# Recognition of a TonB-dependent receptor by a minibinder

The target is a TonB-dependent receptor from Bacteroidota.

Target sequence: MKSMLLLASSLLITVSAFAGTESNEAKKENESQPAAPVEMVQTLQLTGSVVDEKNQEALAGAAIVVDGRKYYSDLDGNFAIKNVKPGRYSVMVELISYESATMEVDLSGSNRELKIGLLQK

Starting binder sequence: SQEEREIEALIEKFLRAVEKAIQNIISEILMQIRKGGPDAAEKIMKILKDLGDQIAPLTAFFLKDLRAILEKYHN

Modelled complex:
């Protein structure tokens, strides 16, 4: 069961990498950045997972609220918020029958990955 | 086939997530019934709305993952 989920997730990541590579492949085109690497490193991401703190079970469908915008954990309990400007953010995580969690995240220099545990009411 | 196995696993994962959401909602509703009080009915109706709000993104993720599998094998 879990191995099939990992295979599907892995394939999605691979497709994203190919698409990103094509964008970066802007073909070294002759003009834009003569010596710069083609990697897209200036966009920051806030990623992570939401779990039940007691049993570490993944929590799908949890709401992740960042600066008034709402995102959701996927079927594996993972979330990804892309194209985030550097800064400090207040992150709130909500799910029915669970206590809300709020935390401050400093996303000023690099991508961040969080593991968020929620306590069931 | 590999496609069939991936779809079956995805369906099982989705159904398990929905089942867990429903179990959590039932537990919350029973807690409100046990507490009672003049606003119990209002609180229960809100809990039922929250179930819908939780199911909607789960369904969206399921459809997204299903589309990805279908494109992998039929593109």
């Amino acid at each position: 069961m879990k191995s099939m989920l990992l295979l599907a997730s892995s394939l999605l990541i691979t497709v994203s990498a190919f698409a990103g590579t094509e964008s970066n492949e802007a073909k070294k085109e002759n003009e834009s950045q003569p010596a710069a690497p083609v990697e897209m490193v200036q966009t920051l991401q806030l990623t992570g997972s939401v779990v039940d703190e007691k049993n570490q079970e993944a929590l799908a469908g949890a709401a992740i609220v960042v600066d008034g915008r709402k995102y959701y954990s996927d079927l594996d309990g993972n979330f990804a918020i892309k194209n985030v400007k550097p800064g400090r953010y207040s992150v709130m995580v909500e799910l029915i029958s669970y206590e809300s969690a709020t935390m401050e995240v400093d996303l000023s220099g690099s991508n961040r990955e969080l593991k968020i545990g929620l306590l069931q009411k | 086939s590999q496609e069939e196995r991936e779809i079956e696993a995805l369906i099982e994962k989705f159904l398990r997530a929905v089942e867990k959401a429903i179990q959590n909602i039932i537990s919350e509703i029973l807690m409100q019934i046990r507490k009672g009080g003049p606003d119990a009915a209002e609180k229960i109706m809100k809990i039922l709305k929250d179930l819908g709000d939780q199911i909607a993104p789960l369904t969206a993720f399921f459809l997204k993952d299903l589309r990805a599998i279908l494109e992998k094998y039929h593109n």

All structures and binding effects described here are predicted by computation, and none has been measured.

## 1. A17E/F61R

The starting binder is the first baseline. Its Ala17, in helix 1, grazes target Ala60 and Leu75, while Phe61, in helix 2, lies across target strand residues Tyr72, Ser73 and Asp74. A17E/F61R is predicted to be severely damaging. No reliable bound arrangement emerges. Charged side chains probably suit these nonpolar contacts poorly, though neither mutation can be blamed alone.

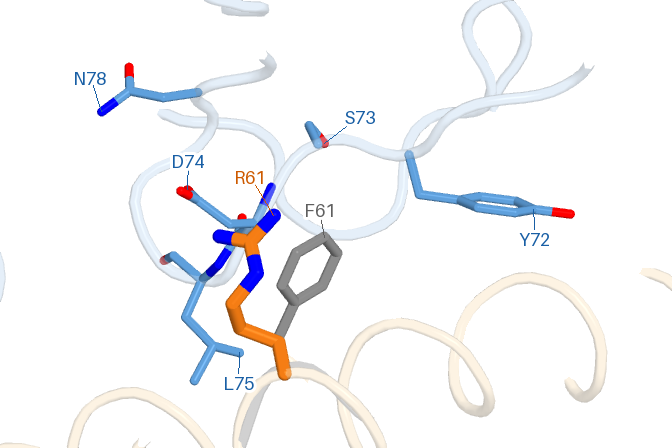
F61R near target Tyr72, Ser73 and Asp74, with the old side chain gray, the new one orange and target residues blue. Throughout, dashed lines are the polar contacts of just the one model drawn; the discussion ignores those that don't recur across predictions.

## 2. K13M/K20H

K13M/K20H replaces two helix 1 lysines: Lys13 touches target Leu75 and forms a salt bridge with Asp76, and Lys20 pairs with target Glu57. The modelled interaction gets much weaker. Met13 retains only the Leu75 contact, and His20 brushes target Leu59 and Tyr98. The binder shifts, its Asn24 and Glu28 hydrogen-bonding to target Ser97 while Asn24 releases target Gln120. Losing both lysine salt bridges is a plausible cause.

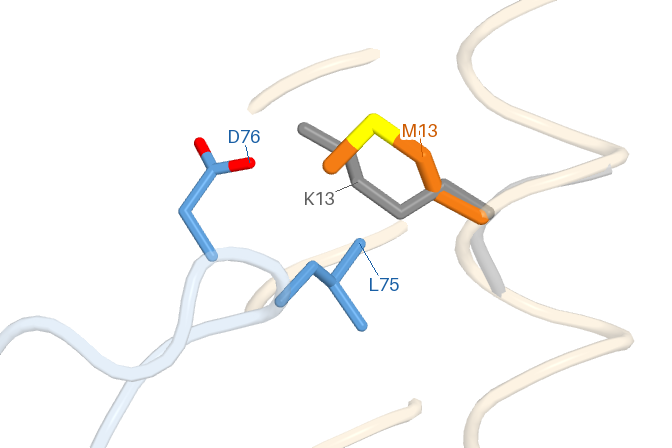
K13M beside target Leu75 and Asp76.

## 3. P57A/L58M

In helix 2, Pro57 rests against target Tyr72, and Leu58 against target Ala60, Gly61 and Leu75. With P57A/L58M, predicted binding is improved, and this variant becomes the baseline. The binder moves, but both positions keep their partners, so the contacts do not explain the gain. Alanine restores a backbone hydrogen-bond donor that proline lacks, which may steady the helix, although the two mutations are not separated here.

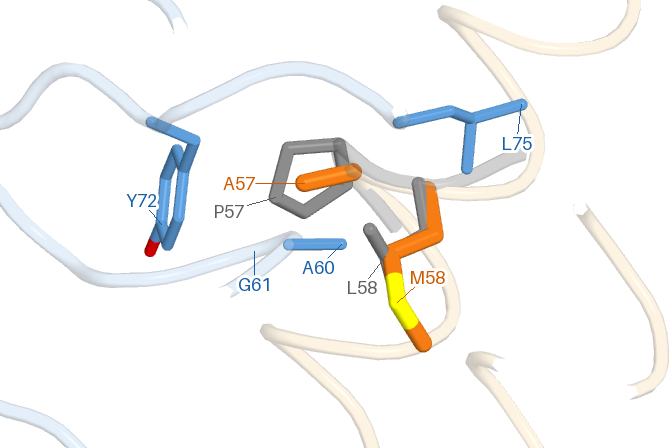
P57A/L58M with target Ala60, Gly61, Tyr72 and Leu75.

## 4. M58Q

M58Q puts a polar amide where binder Met58 meets target Ala60, Gly61 and Leu75. The variant ranks far lower. Gln58 still touches Leu75 and hydrogen-bonds to the Ala60 backbone, but the binder shifts, losing the bonds from its Gln54 to that backbone and from its Asn24 to target Gln120. The site appears to prefer a nonpolar side chain, and the new bond may not repay the cost of taking an amide out of water.

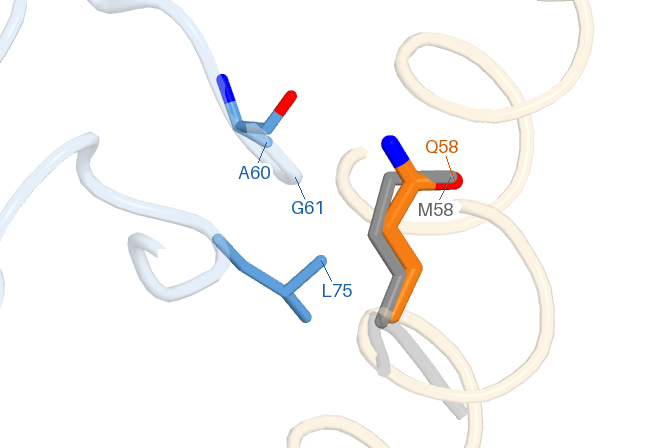
M58Q against target Ala60, Gly61 and Leu75.

## 5. G37A/D53E

G37A/D53E alters Gly37, a binder loop residue without lasting target contact, and Asp53 in helix 2, which skims target Tyr72. The pair is predicted to be neutral and is not kept. Ala37 stays uninvolved, while the longer Glu53 forms a salt bridge with target Lys70 and a hydrogen bond with Tyr72. In the shifted complex, binder Asn24 also bonds to target Ser97. Competition from water may cancel the value of these polar contacts.

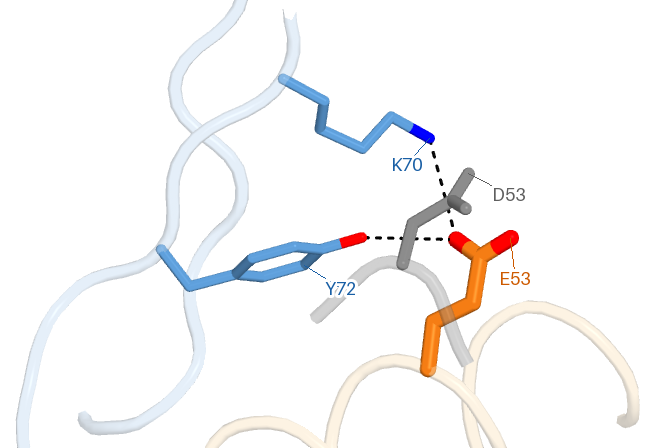
D53E near target Lys70 and Tyr72.

## 6. K20H

K20H alone removes the binder lysine that lies against target Glu57 and pairs with its charge. Predicted binding is essentially unchanged, and the baseline stands. His20 settles against target Tyr98, and binder Asn24 gains a hydrogen bond to target Ser97, perhaps compensating for the lost bridge. This points to K13M, or the combined loss of both lysines, as the problem in variant 2, although the baselines differ.

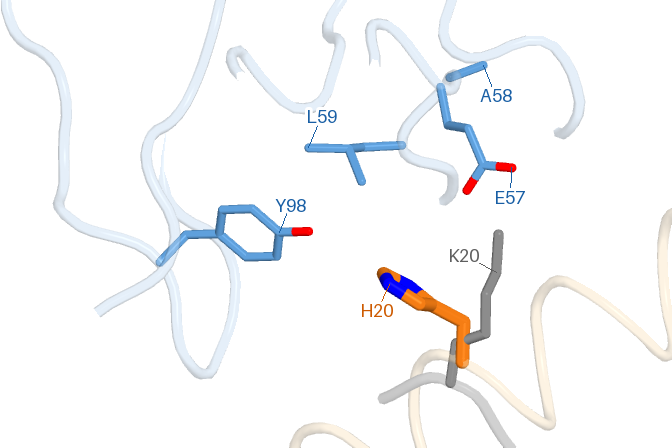
K20H among target Glu57, Leu59 and Tyr98.

## 7. S27Q

Ser27, in helix 1, has no consistent partner on the target. S27Q is predicted to be tolerated, without displacing the baseline. Gln27 finds no partner either, which probably explains the indifference. A contact appearing elsewhere, between binder Leu63 and target Leu12, brings no evident benefit.

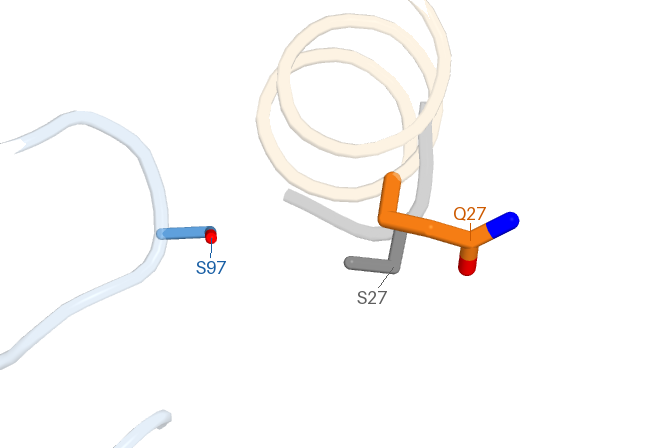
S27Q shown with target Ser97.

## 8. A17L/F61V

A17L/F61V enlarges binder Ala17, at the edge of target Ala60 and Leu75, and shrinks binder Phe61, which covers target Tyr72, Ser73 and Asp74. The combination is predicted to be strongly deleterious. The binder can no longer be placed with confidence. Both replacements are nonpolar, so shape seems to matter: leucine may crowd the interface, valine may fail to replace the broad ring, or both.

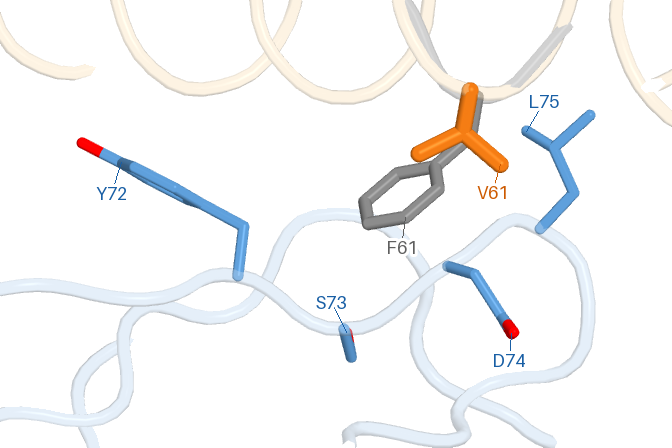
F61V facing target Tyr72, Ser73 and Asp74.

## 9. F14D

F14D substitutes a short carboxylate for the helix 1 ring that leans on target Leu75. Predicted binding is reduced. Asp14 makes only glancing contact with target Leu12 and Leu75, and as the binder shifts, its Ile25 leaves target Ile96. The likely cost is the loss of hydrophobic cover for Leu75, which offers an acid nothing to pair with.

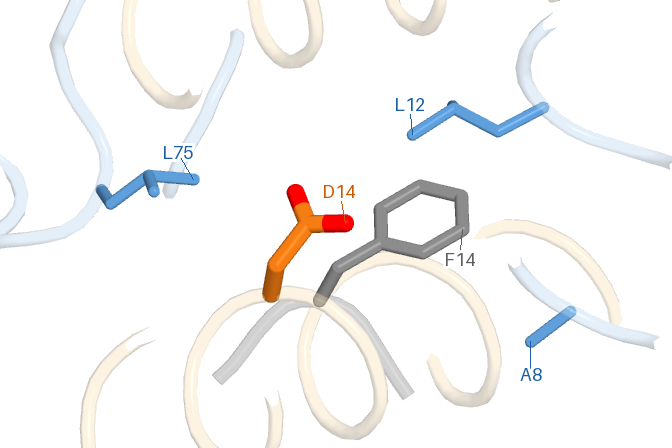
F14D with target Ala8, Leu12 and Leu75.

## 10. D50W/R67L

D50W/R67L changes two helix 2 residues: Asp50, which touches target Ile96, and Arg67, which has no stable target contact. The variant ranks about level with the baseline and is set aside. Trp50 lies against target Ala63, Glu94 and Leu95 instead of Ile96, and Leu67 remains unengaged. The large ring apparently trades one patch for another of similar value.

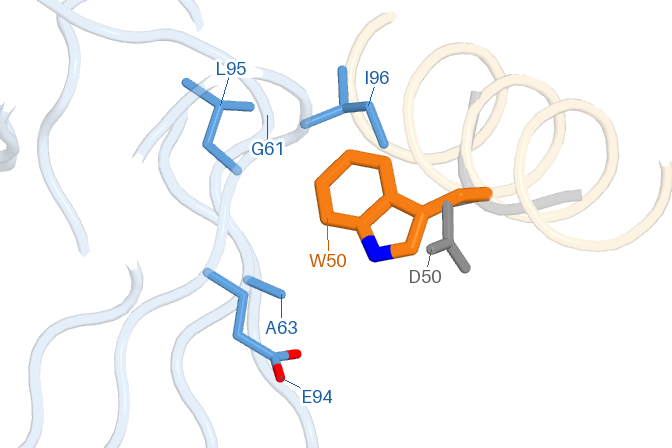
D50W near target Ala63, Glu94, Leu95 and Ile96.

## 11. I25A

Ile25, in helix 1, meets Ile96 in a target loop, and I25A trims its side chain to a methyl group. The modelled interaction gets stronger, so I25A joins P57A/L58M in the baseline. Ala25 still touches Ile96, with the binder repositioned. A smaller residue may let the helix sit more comfortably against the loop while preserving nonpolar contact.

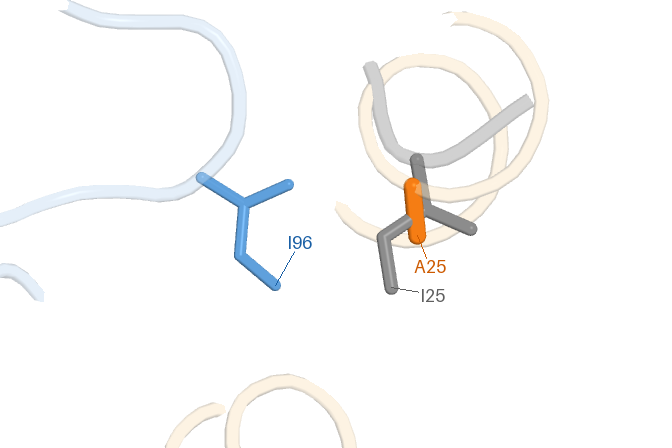
I25A beside target Ile96.

## 12. F14Y

F14Y adds a hydroxyl to binder Phe14, the ring adjoining target Leu75. The mutation is predicted to be neutral and is not carried forward. Tyr14 keeps that contact, and binder Leu15 picks up target Ala8. Set beside F14D, this suggests that a large nonpolar surface is what counts here, and either aromatic ring supplies it.

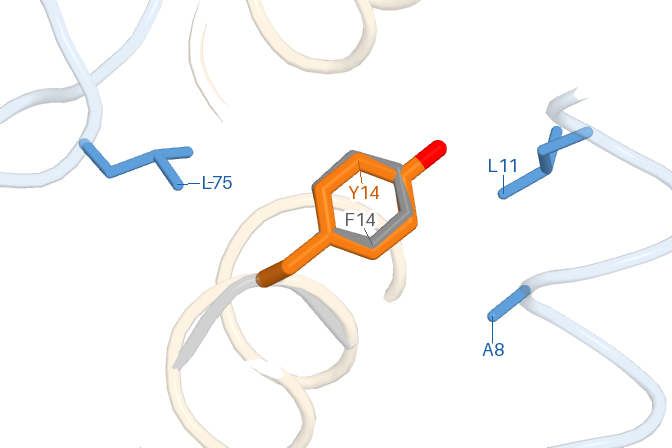
F14Y with target Ala8, Leu11 and Leu75.

## 13. A56G/M58L

In helix 2, Ala56 makes no regular target contact, while Met58 now touches target Ala60 and Leu75. A56G/M58L leaves predicted binding about the same, and the baseline is retained. Gly56 gains no partner, and Leu58 contacts target Ala60, Gly61 and Leu75. Leucine and methionine thus seem interchangeable, hinting that P57A drives the gain in variant 3, though the accompanying A56G clouds the comparison.

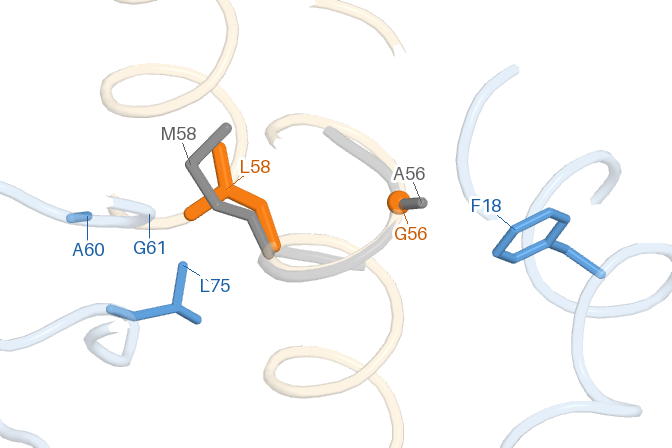
A56G/M58L near target Ala60, Gly61 and Leu75.

## 14. T59M

T59M lengthens a helix 2 residue that forms no persistent contact with the target. It is predicted to be tolerated, and the baseline keeps threonine. The binder shifts, but Met59 remains without a partner. Extra hydrophobic surface presumably offers little unless it settles against the target.

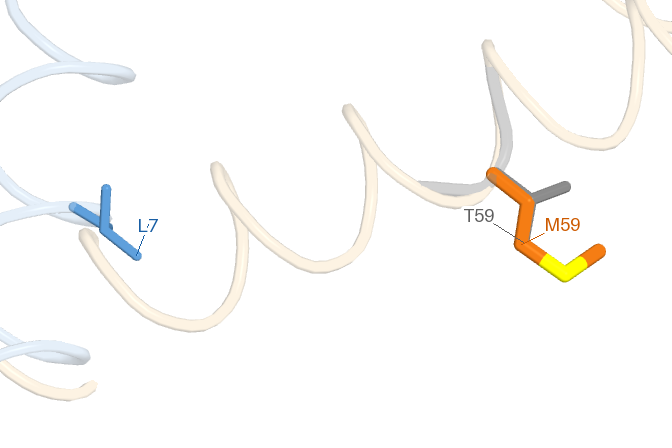
T59M shown with target Leu7.

## 15. D53E

D53E, now on its own, extends the binder acid that lightly brushes target Tyr72. The modelled interaction is about as strong as before, so Asp53 stays. Glu53 reaches target Lys70 in a shifted complex. As in variant 5, the salt bridge may only just repay the cost of desolvating and ordering two flexible side chains.

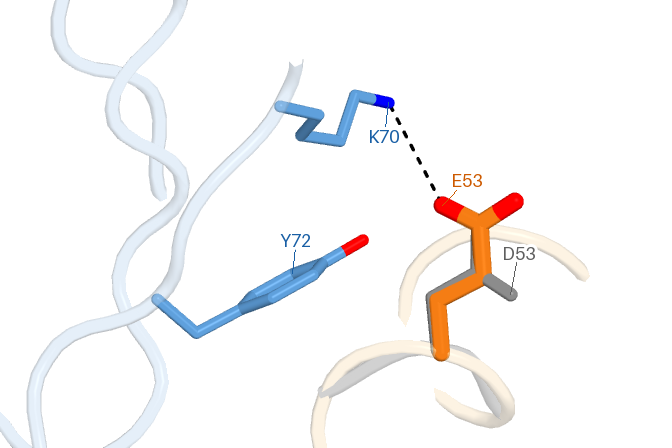
D53E alongside target Lys70 and Tyr72.

## 16. E28L

Glu28, in helix 1, touches target Ile96 and forms a salt bridge with target Lys121. The E28L variant ranks lower. Leu28 merely grazes target Ser97, and the binder moves so that its Ala25 loses Ile96 while its Gln54 meets target Leu95. The charge pair probably helps hold helix 1 against this loop, a role leucine cannot fill.

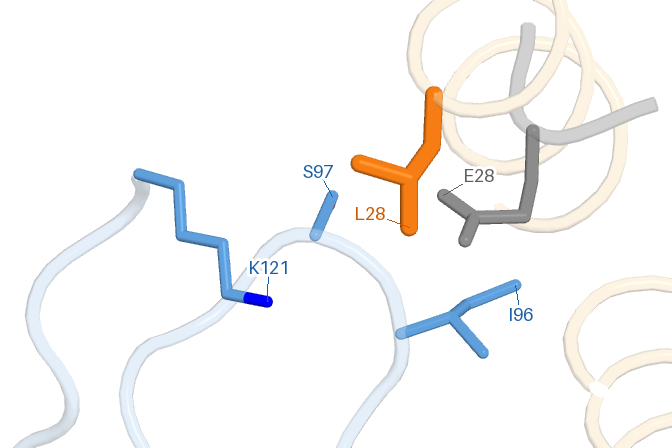
E28L with target Ile96, Ser97 and Lys121.

## 17. G52P/D53E

G52P/D53E changes neighbors in helix 2: Gly52 has no settled target contact, and Asp53 only skirts target Tyr72. The pair is predicted to be neutral and is not adopted. Pro52 stays out of contact, while Glu53 pairs with target Lys70 and hydrogen-bonds to Tyr72. Binder Lys46 bridges to target Glu94, and binder Ile47 meets target Ile96. These additions may be offset because binder Lys49 approaches the like-charged Lys70 and binder Asn24 loses its bond to target Gln120.

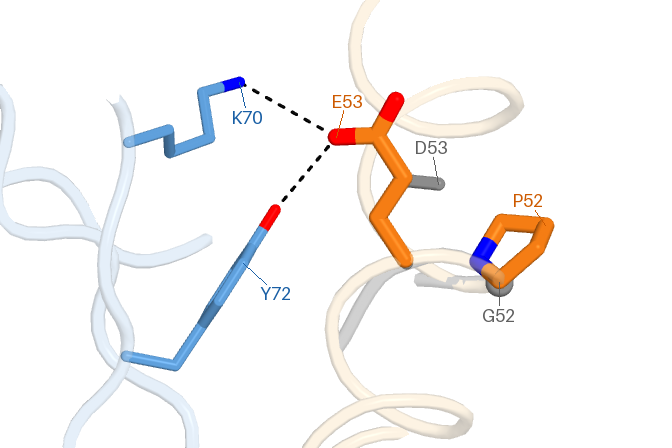
G52P/D53E near target Lys70 and Tyr72.

## The resulting design

The best design overall is variant 11, carrying I25A/P57A/L58M. It ranks far higher than the starting binder, and its interface is predicted with confidence.

Final binder sequence: SQEEREIEALIEKFLRAVEKAIQNAISEILMQIRKGGPDAAEKIMKILKDLGDQIAAMTAFFLKDLRAILEKYHN

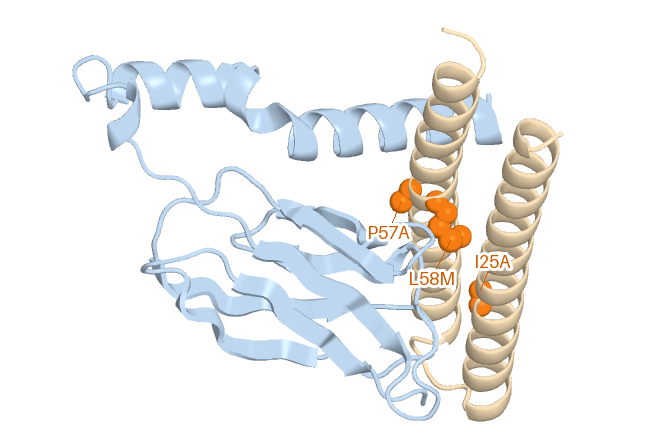
The final complex, with the target pale blue, the binder pale orange and the I25A/P57A/L58M side chains as orange spheres.

## What this target wants from a binder

The predictions favor nonpolar cover for target Ala60 and Leu75, supplied by methionine or leucine at binder position 58 and, over Leu75, an aromatic ring at 14. Along the target strand at Tyr72, they favor binder Ala57 and Phe61, though the evidence for both comes from paired mutations. Against target Ile96, alanine at binder position 25 is preferred to isoleucine.

Among polar contacts, the predictions support keeping binder Glu28 opposite target Lys121 and, less directly, binder Lys13 opposite target Asp76. Binder Asn24 and Gln54 hydrogen-bond to target Gln120 and the Ala60 backbone, respectively, but their individual worth is untested. Binder positions 20, 27, 50, 53 and 59 accept the replacements tried without predicted gain, even when new contacts form.

The changes to avoid, on this computed evidence, are an acid at binder position 14, an amide at 58, leucine at 28, removing Lys13 and Lys20 together, and enlarging Ala17 while giving up the Phe61 ring.